Side-chain substitutions in a minibinder against 3-hydroxyacyl-ACP dehydratase

A binder at this site has to cover a chemically mixed surface, where greasy side chains on a helix and a strand lie beside backbone polar groups and charged residues. Burying the greasy parts is favorable, but any polar group shut away from water needs a new partner. The target is a 3-hydroxyacyl-ACP dehydratase from Pseudomonadota, and the binder has 65 residues.

Target sequence: MSLPLSKVELCQLLPHTGAMCLLDEVAEFSDREIRCRSRTHQDLANPLRRNGQLPAICGIEYVAQAMGIHGRLATGNQQKPAAGFLASLRDVKCTVERLDDIDAPLDILARRVADSADSVMCEFELRAGERTLLTGRATLLLQVR

Starting binder: MLVLSSPIPDGDYVLLLGLDLDEDGNVSIVGPKTIPKEDFEKNPKLSDFSPRWLSEEEAEEVFAQ

Predicted complex (target, then binder):
Amino acid sequence: MSLPLSKVELCQLLPHTGAMCLLDEVAEFSDREIRCRSRTHQDLANPLRRNGQLPAICGIEYVAQAMGIHGRLATGNQQKPAAGFLASLRDVKCTVERLDDIDAPLDILARRVADSADSVMCEFELRAGERTLLTGRATLLLQVR
Amino acid sequence: MLVLSSPIPDGDYVLLLGLDLDEDGNVSIVGPKTIPKEDFEKNPKLSDFSPRWLSEEEAEEVFAQ
């Protein structure tokens, strides 16, 4: 599998189809982190738009999709993280009210900062260029095999 | 309120999180709440794990049960 991972390839890793697959590419990943990009926040057909706008809190779904993809890709040597599900969020802060008027691509970053036998804590960030739009922490519960 | 749903592995349950954003950029979180998968599938306000916009009243109904 070669980077960057295209939209066709990455959407196969998610249950979402069509416009609900929000990411455009996987730019980089490692065992502990993933970076994705997207311009779909500008799309009028974005299914999360509300009253013609894409509220900034929708960035959480971008992050959730990136973390889901990372769970599918991060099959390193001895690691076998099962598909995780988002169980909690902490310290989530938005610096903007809406995403749809941002003229730059979004960068979606997630990094695993703590592991246990049945859970993973990630820090995440949504950026446009050097501008931080959304930060926070998420706990994923893992299916142990 | 934006409601996220996730299937719980091995489970007959679905996990729900509700998100609101205030004018200062603070995000409030409701839940997590687990409901039986069959109740999730029967609820016309929820979907196939896609996020849903619920009104305050609709969200109260979902998270109060």

All structures and effects here come from computer prediction, and none has been confirmed by experiment. Substitutions are always in the binder. Each variant is built on and compared with the template, the best design up to that point.

1. If L4I/I8D/I29Q/P51A is introduced into the binder, predicted binding improves. In the first strand, L4 only grazes the target, whereas I4 rests on target I60 and L86. Loop residue D8 reaches target F85, and Q29 keeps the third strand against target L89 while adding a hydrogen bond to its backbone. A51 gives up proline's contacts with target M20 and L48 but stays against E61. Nearby, binder F49 takes over M20 and binder S50 hydrogen-bonds to target E61, while binder P32 meets target A87. The new polar pairings may help, but no substitution can be credited alone. This variant becomes the template.

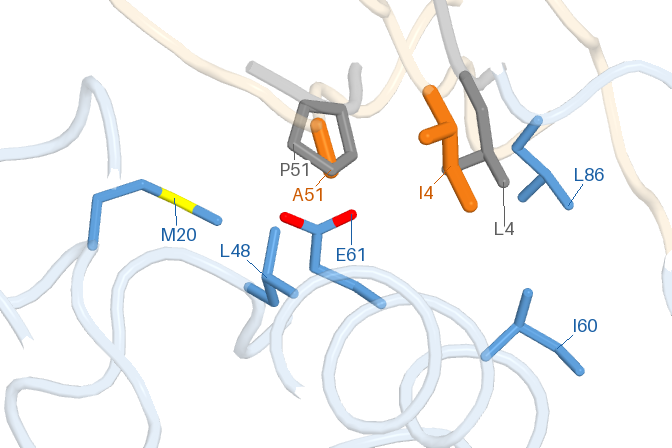
P51A and L4I near target M20, L48, I60, E61 and L86, with old side chains gray, new ones orange and target residues blue. Only one of the repeated predictions is pictured each time, with dashes for its possible hydrogen bonds; the description keeps to bonds found in a majority of the models.

2. Scoring I4M/D8F/L15Y/L17N suggests far poorer binding, and the variant cannot be placed reliably on the target. In the template, second-strand residues L15 and L17 together cover target F85, L86, A87 and V144. A bulky tyrosine and a polar asparagine may disturb that layer, though the changes at binder positions 4 and 8 could also contribute. The template stays.

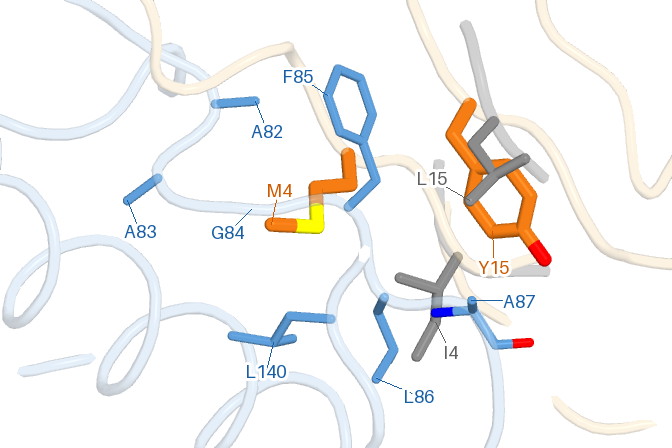
L15Y and I4M laid onto the template's pose, near target F85, L86 and A87.

3. Swapping in L2Q/L21F is predicted to leave a much weaker binder, with no dependable bound structure. First-strand L2 normally lies on helix residues I57 and C58 of the target, while binder L21 only brushes target I57 and C94. Glutamine would put an amide on a nonpolar patch, and phenylalanine could crowd its edge. Either might explain the loss, and neither is kept.

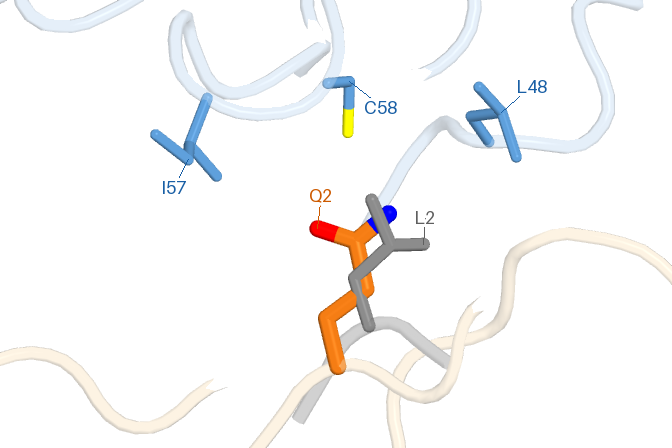
L2Q beside target L48, I57 and C58.

4. Looking at L2I/Q29N/P32K/S50N, the computed verdict is strongly unfavorable, and the binding mode is uncertain. Template Q29 hydrogen-bonds to the backbone of target L89, and loop residue S50 to target H16 and E61. Asparagine is shorter than the first and larger than the second, so it may reproduce neither geometry. The binder's contacts from L2 to target I57 and C58, and from P32 to target A87, are also at stake. The set is dropped.

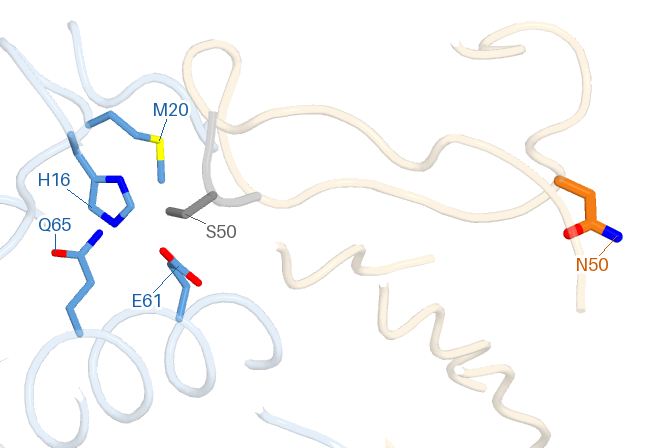
S50N laid onto the template's pose, among target H16, M20, E61 and Q65.

5. If L17K is introduced, binding is expected to stay about the same. Leucine in the second strand touches target L86 and A87. Lysine loses L86 but still lies along A87 and hydrogen-bonds to its backbone. Its long carbon chain and polar tip plausibly make up for the lost packing, so this position can accept a charge. The template keeps leucine.

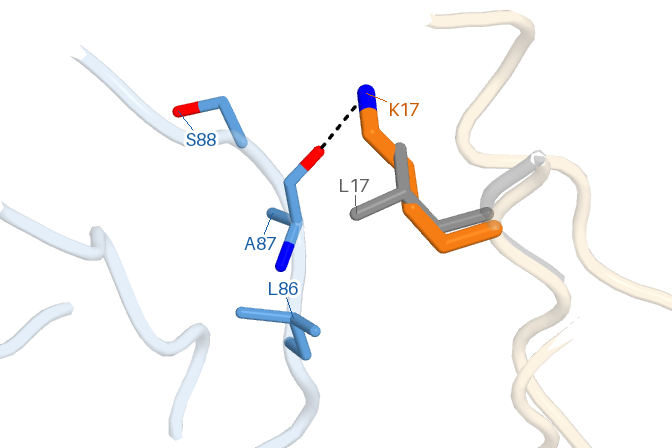
L17K next to target L86, A87 and S88.

6. Scoring G11S/N26E suggests essentially unchanged binding. Loop residue G11 has no steady target contact, and serine only skims target F85 and V144. Position 26, in the third strand, stays clear of the target with either side chain. Binder L21 settles onto target I57 without a clear benefit, and the pair is not carried forward.

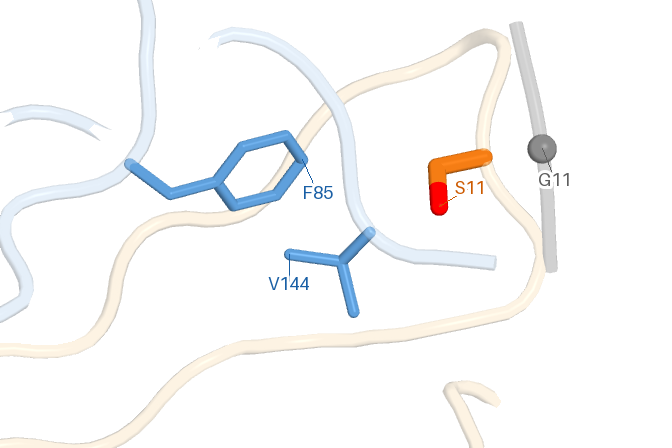
G11S near target F85 and V144.

7. Swapping in L2A/L15D/L17Q/V27S gives a far weaker binder in the prediction, with no trustworthy placement. All four original side chains are hydrophobic contacts on strands, including V27 against target I57 and V92. Shrinking them or making them polar probably removes too much packing, and D15 would bring a charge to target F85, A87 and V144. The template is retained.

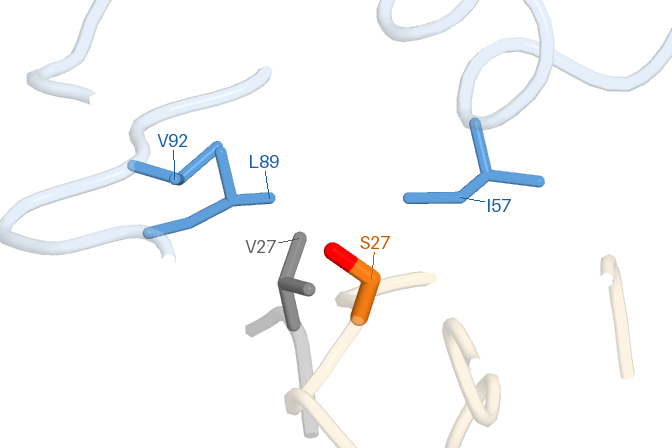
V27S laid onto the template's pose, facing target I57, L89 and V92.

8. Looking at D8Y/F49L, the predicted verdict is neutral. Both positions are in loops and keep their partners: tyrosine replaces aspartate against target F85, and leucine replaces phenylalanine against target M20. Unless the effects cancel, position 8 accepts quite different chemistries and position 49 needs no aromatic ring. Neither change is adopted.

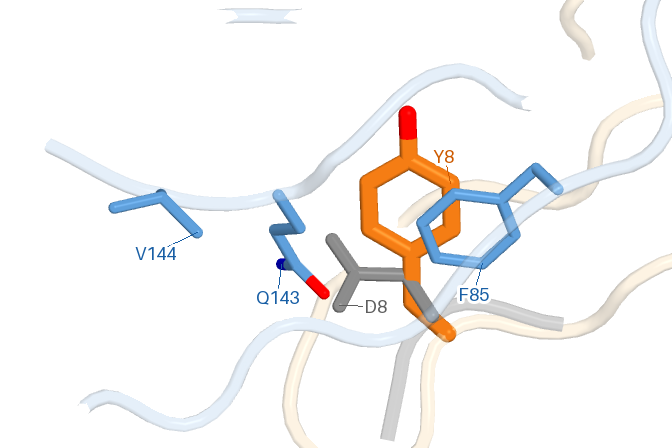
D8Y beside target F85, Q143 and V144.

9. If Y13W/P32L/S50A/A51D is introduced, modelled binding weakens sharply and no reliable complex emerges. Alanine cannot make the side-chain hydrogen bonds that binder S50 offers target H16 and E61, and D51 would set a second carboxylate beside E61. Leaving that glutamate unpaired and repelled is a plausible cause, although the larger residues at binder 13 and 32, near target V144 and A87, may matter too. The template stands.

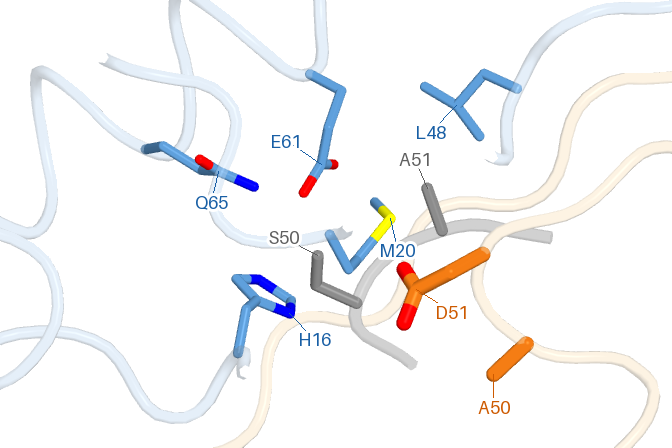
A51D and S50A near target H16, M20, L48, E61 and Q65.

10. Scoring D48N/E56D suggests better binding. Binder position 48 is in a loop and position 56 in the second helix, and neither holds a target contact before or after. Elsewhere, binder P7 now meets target P15 and binder Q29 meets target S88. Removing a negative charge or subtly shifting the fold might be responsible, but the contacts do not settle the cause. This variant becomes the template.

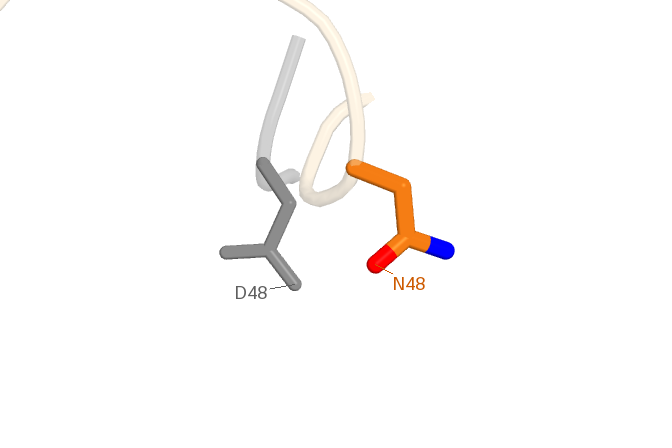
D48N, with no target residue close enough to be drawn.

11. Swapping in L2D/D8S/L17A/V27Y is expected to leave a much weaker binder, and its position on the target is unresolved. D2 would place a charge against target I57 and C58, while Y27 would need far more room than valine takes between target I57 and V92. The smaller residues at binder 8 and 17 also offer less surface to target F85, L86 and A87. These possible costs cannot be separated, and the set is discarded.

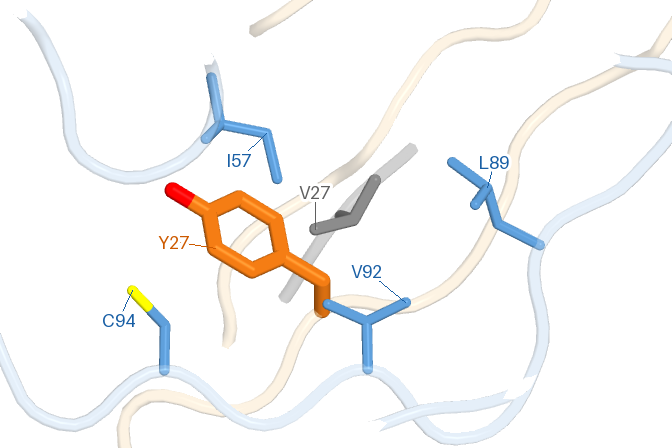
V27Y among target I57, L89, V92 and C94.

12. Looking at Y13H/L17P/S50R/R52K, the modelled verdict is very unfavorable, with no convincing bound arrangement. Proline at binder 17 removes a backbone hydrogen-bond donor and may distort the second strand. Arginine could in principle pair with target E61, but may be too long for serine's place beside target H16. Template Y13 lies on target V144 and R145, while template R52 hardly reaches target L48. Nothing is carried forward.

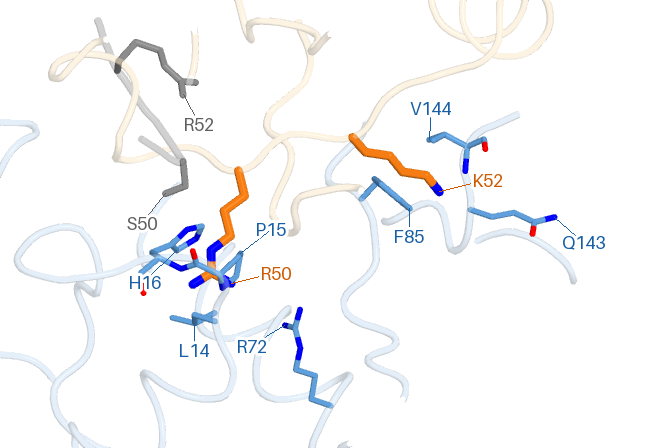
S50R and R52K laid onto the template's pose, near target P15, H16, R72 and F85.

13. If I4Y is introduced, predicted binding weakens greatly. Tyrosine keeps isoleucine's contacts with target I60 and L86, and adds both packing on target E61 and a hydrogen bond to its backbone. However, binder P7 loses target P15. The ring may be too large for this spot and nudge the first strand and following loop out of position. Extra contacts need not mean a better fit, and isoleucine stays.

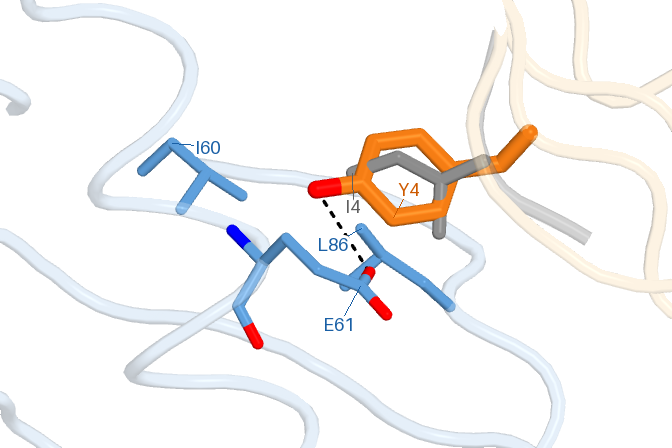
I4Y against target I60, E61 and L86.

14. Scoring Y13Q/L17A/A51Y/W53I suggests much poorer binding, and the complex cannot be modelled with confidence. In the fifth strand, W53 spans target L48, R50, P55, I57 and C58 and hydrogen-bonds to the L48 backbone. Isoleucine has neither the indole's breadth nor its NH group. That loss is a likely contributor, alongside a bulky Y51 near target E61 and reduced packing at binder 13 and 17. The template is unchanged.

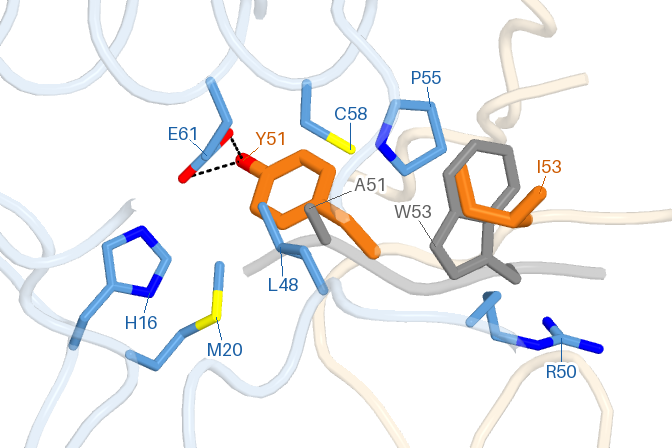
W53I and A51Y near target L48, R50, P55, C58 and E61.

15. Swapping in Y13R/Q29E yields a weaker predicted binder, although both positions keep their partners. R13 still lies on target V144 and R145, and E29 still touches target S88 and L89 and hydrogen-bonds to the L89 backbone. Charge may be the difference: R13 sits by another arginine, and glutamate costs more than glutamine to withdraw from water. The neutral residues are kept.

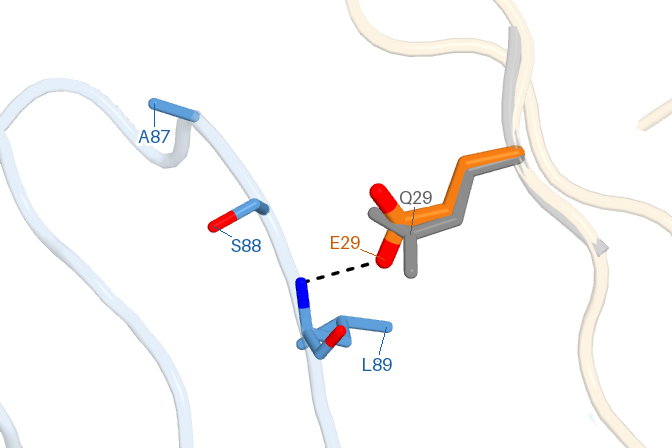
Q29E alongside target A87, S88 and L89.

16. Looking at P7Y, the computed verdict is favorable. This loop position touches target P15 both before and after, but tyrosine offers a broad aromatic face, a common partner for a proline ring. Binder P9 also reaches target P15 and binder L17 gains target S88, while binder D8 leaves target F85. The benefit may come from the ring, the repositioned loop or both. This variant becomes the template.

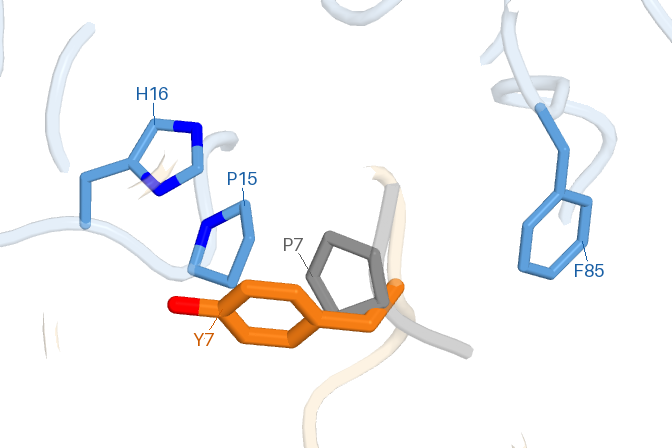
P7Y near target P15, H16 and F85.

17. If L19F/A51Y is introduced, binding is predicted to weaken severely. Second-strand F19 meets the same target residues as leucine, I57, I60 and L89, but Y51 loses alanine's hold on target L48 and E61. Binder L21 and G25 engage target C94, and L21 also gains target I57. Meanwhile binder V27, Q29 and F49 lose packing on target I57, L89 and M20, respectively. Added bulk at one or both positions seems to shift the binder, and the pair is rejected.

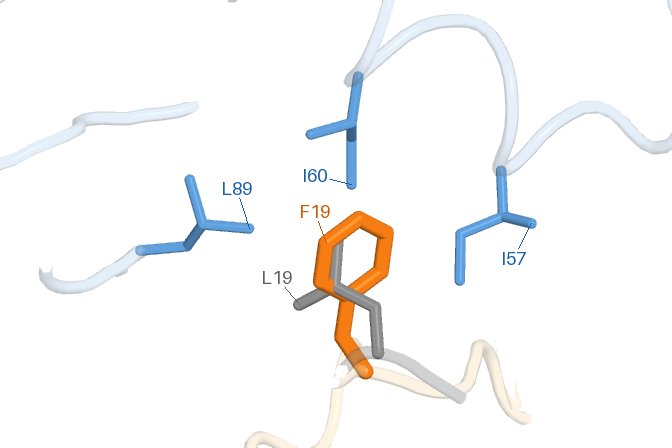
L19F against target I57, I60 and L89.

18. Scoring Y7V/L15I/F49M/A51S suggests poorer binding. V7 barely reaches target P15, and I15 keeps target F85 and V144 but loses A87. M49 adds target P47 to its M20 contact, S51 trades target L48 for a hydrogen bond to E61, and binder D8 returns to target F85. The gains apparently fail to offset the lost packing, which fits the value of tyrosine at position 7 without isolating it. The template stays.

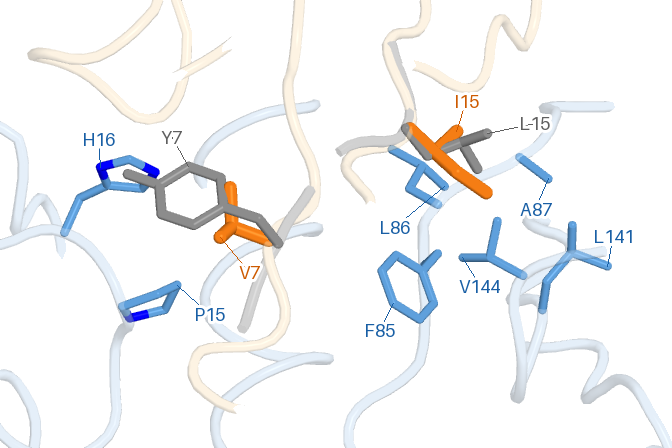
L15I and Y7V near target P15, H16, F85, A87 and V144.

The best design overall is variant 16, which carries L4I/P7Y/I8D/I29Q/D48N/P51A/E56D. Its interface is modelled with confidence, and its predicted binding is far better than that of the starting design.

Final binder: MLVISSYDPDGDYVLLLGLDLDEDGNVSQVGPKTIPKEDFEKNPKLSNFSARWLSDEEAEEVFAQ

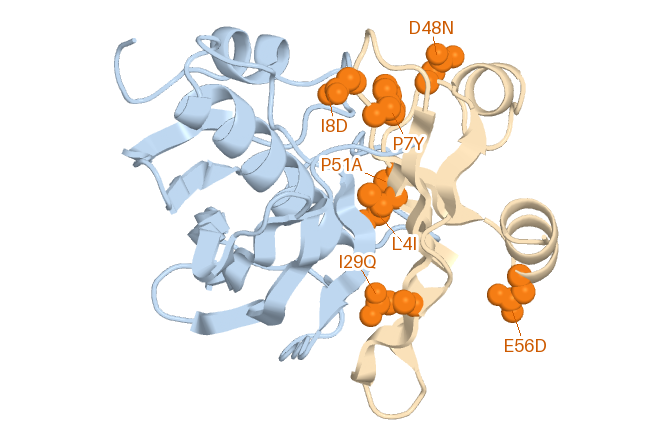
The whole final complex, with the target pale blue, the binder pale orange and side chains that differ from the start shown as orange spheres.

The predictions favor a hydrophobic layer of moderately sized side chains. Binder L2, I4, L19 and V27 cover target I57, C58, I60, L86, L89 and V92, while binder L15 and L17 cover the target strand from F85 to S88. Position 17 also accepts lysine. Aromatic residues suit the borders, with binder Y7 on target P15, Y13 on target V144 and R145, and W53 across the target patch from L48 to C58. Position 49 appears content with phenylalanine or leucine against target M20.

The favored polar contacts are neutral: binder S6 and Q29 hydrogen-bond to the backbone of target L86 and L89, and binder S50 pairs with target E61 beside a small A51. The non-contacting N48/D56 pair is also favored, for unclear reasons.

The clearest thing to avoid is tyrosine at binder position 4. The predictions also argue against extra bulk at 19, 27 or 51, polar replacements at 2, 15 or 27, new charges at 13, 29 or 51, and the loss of S50 or W53. These warnings are less certain, because each comes from variants with several substitutions.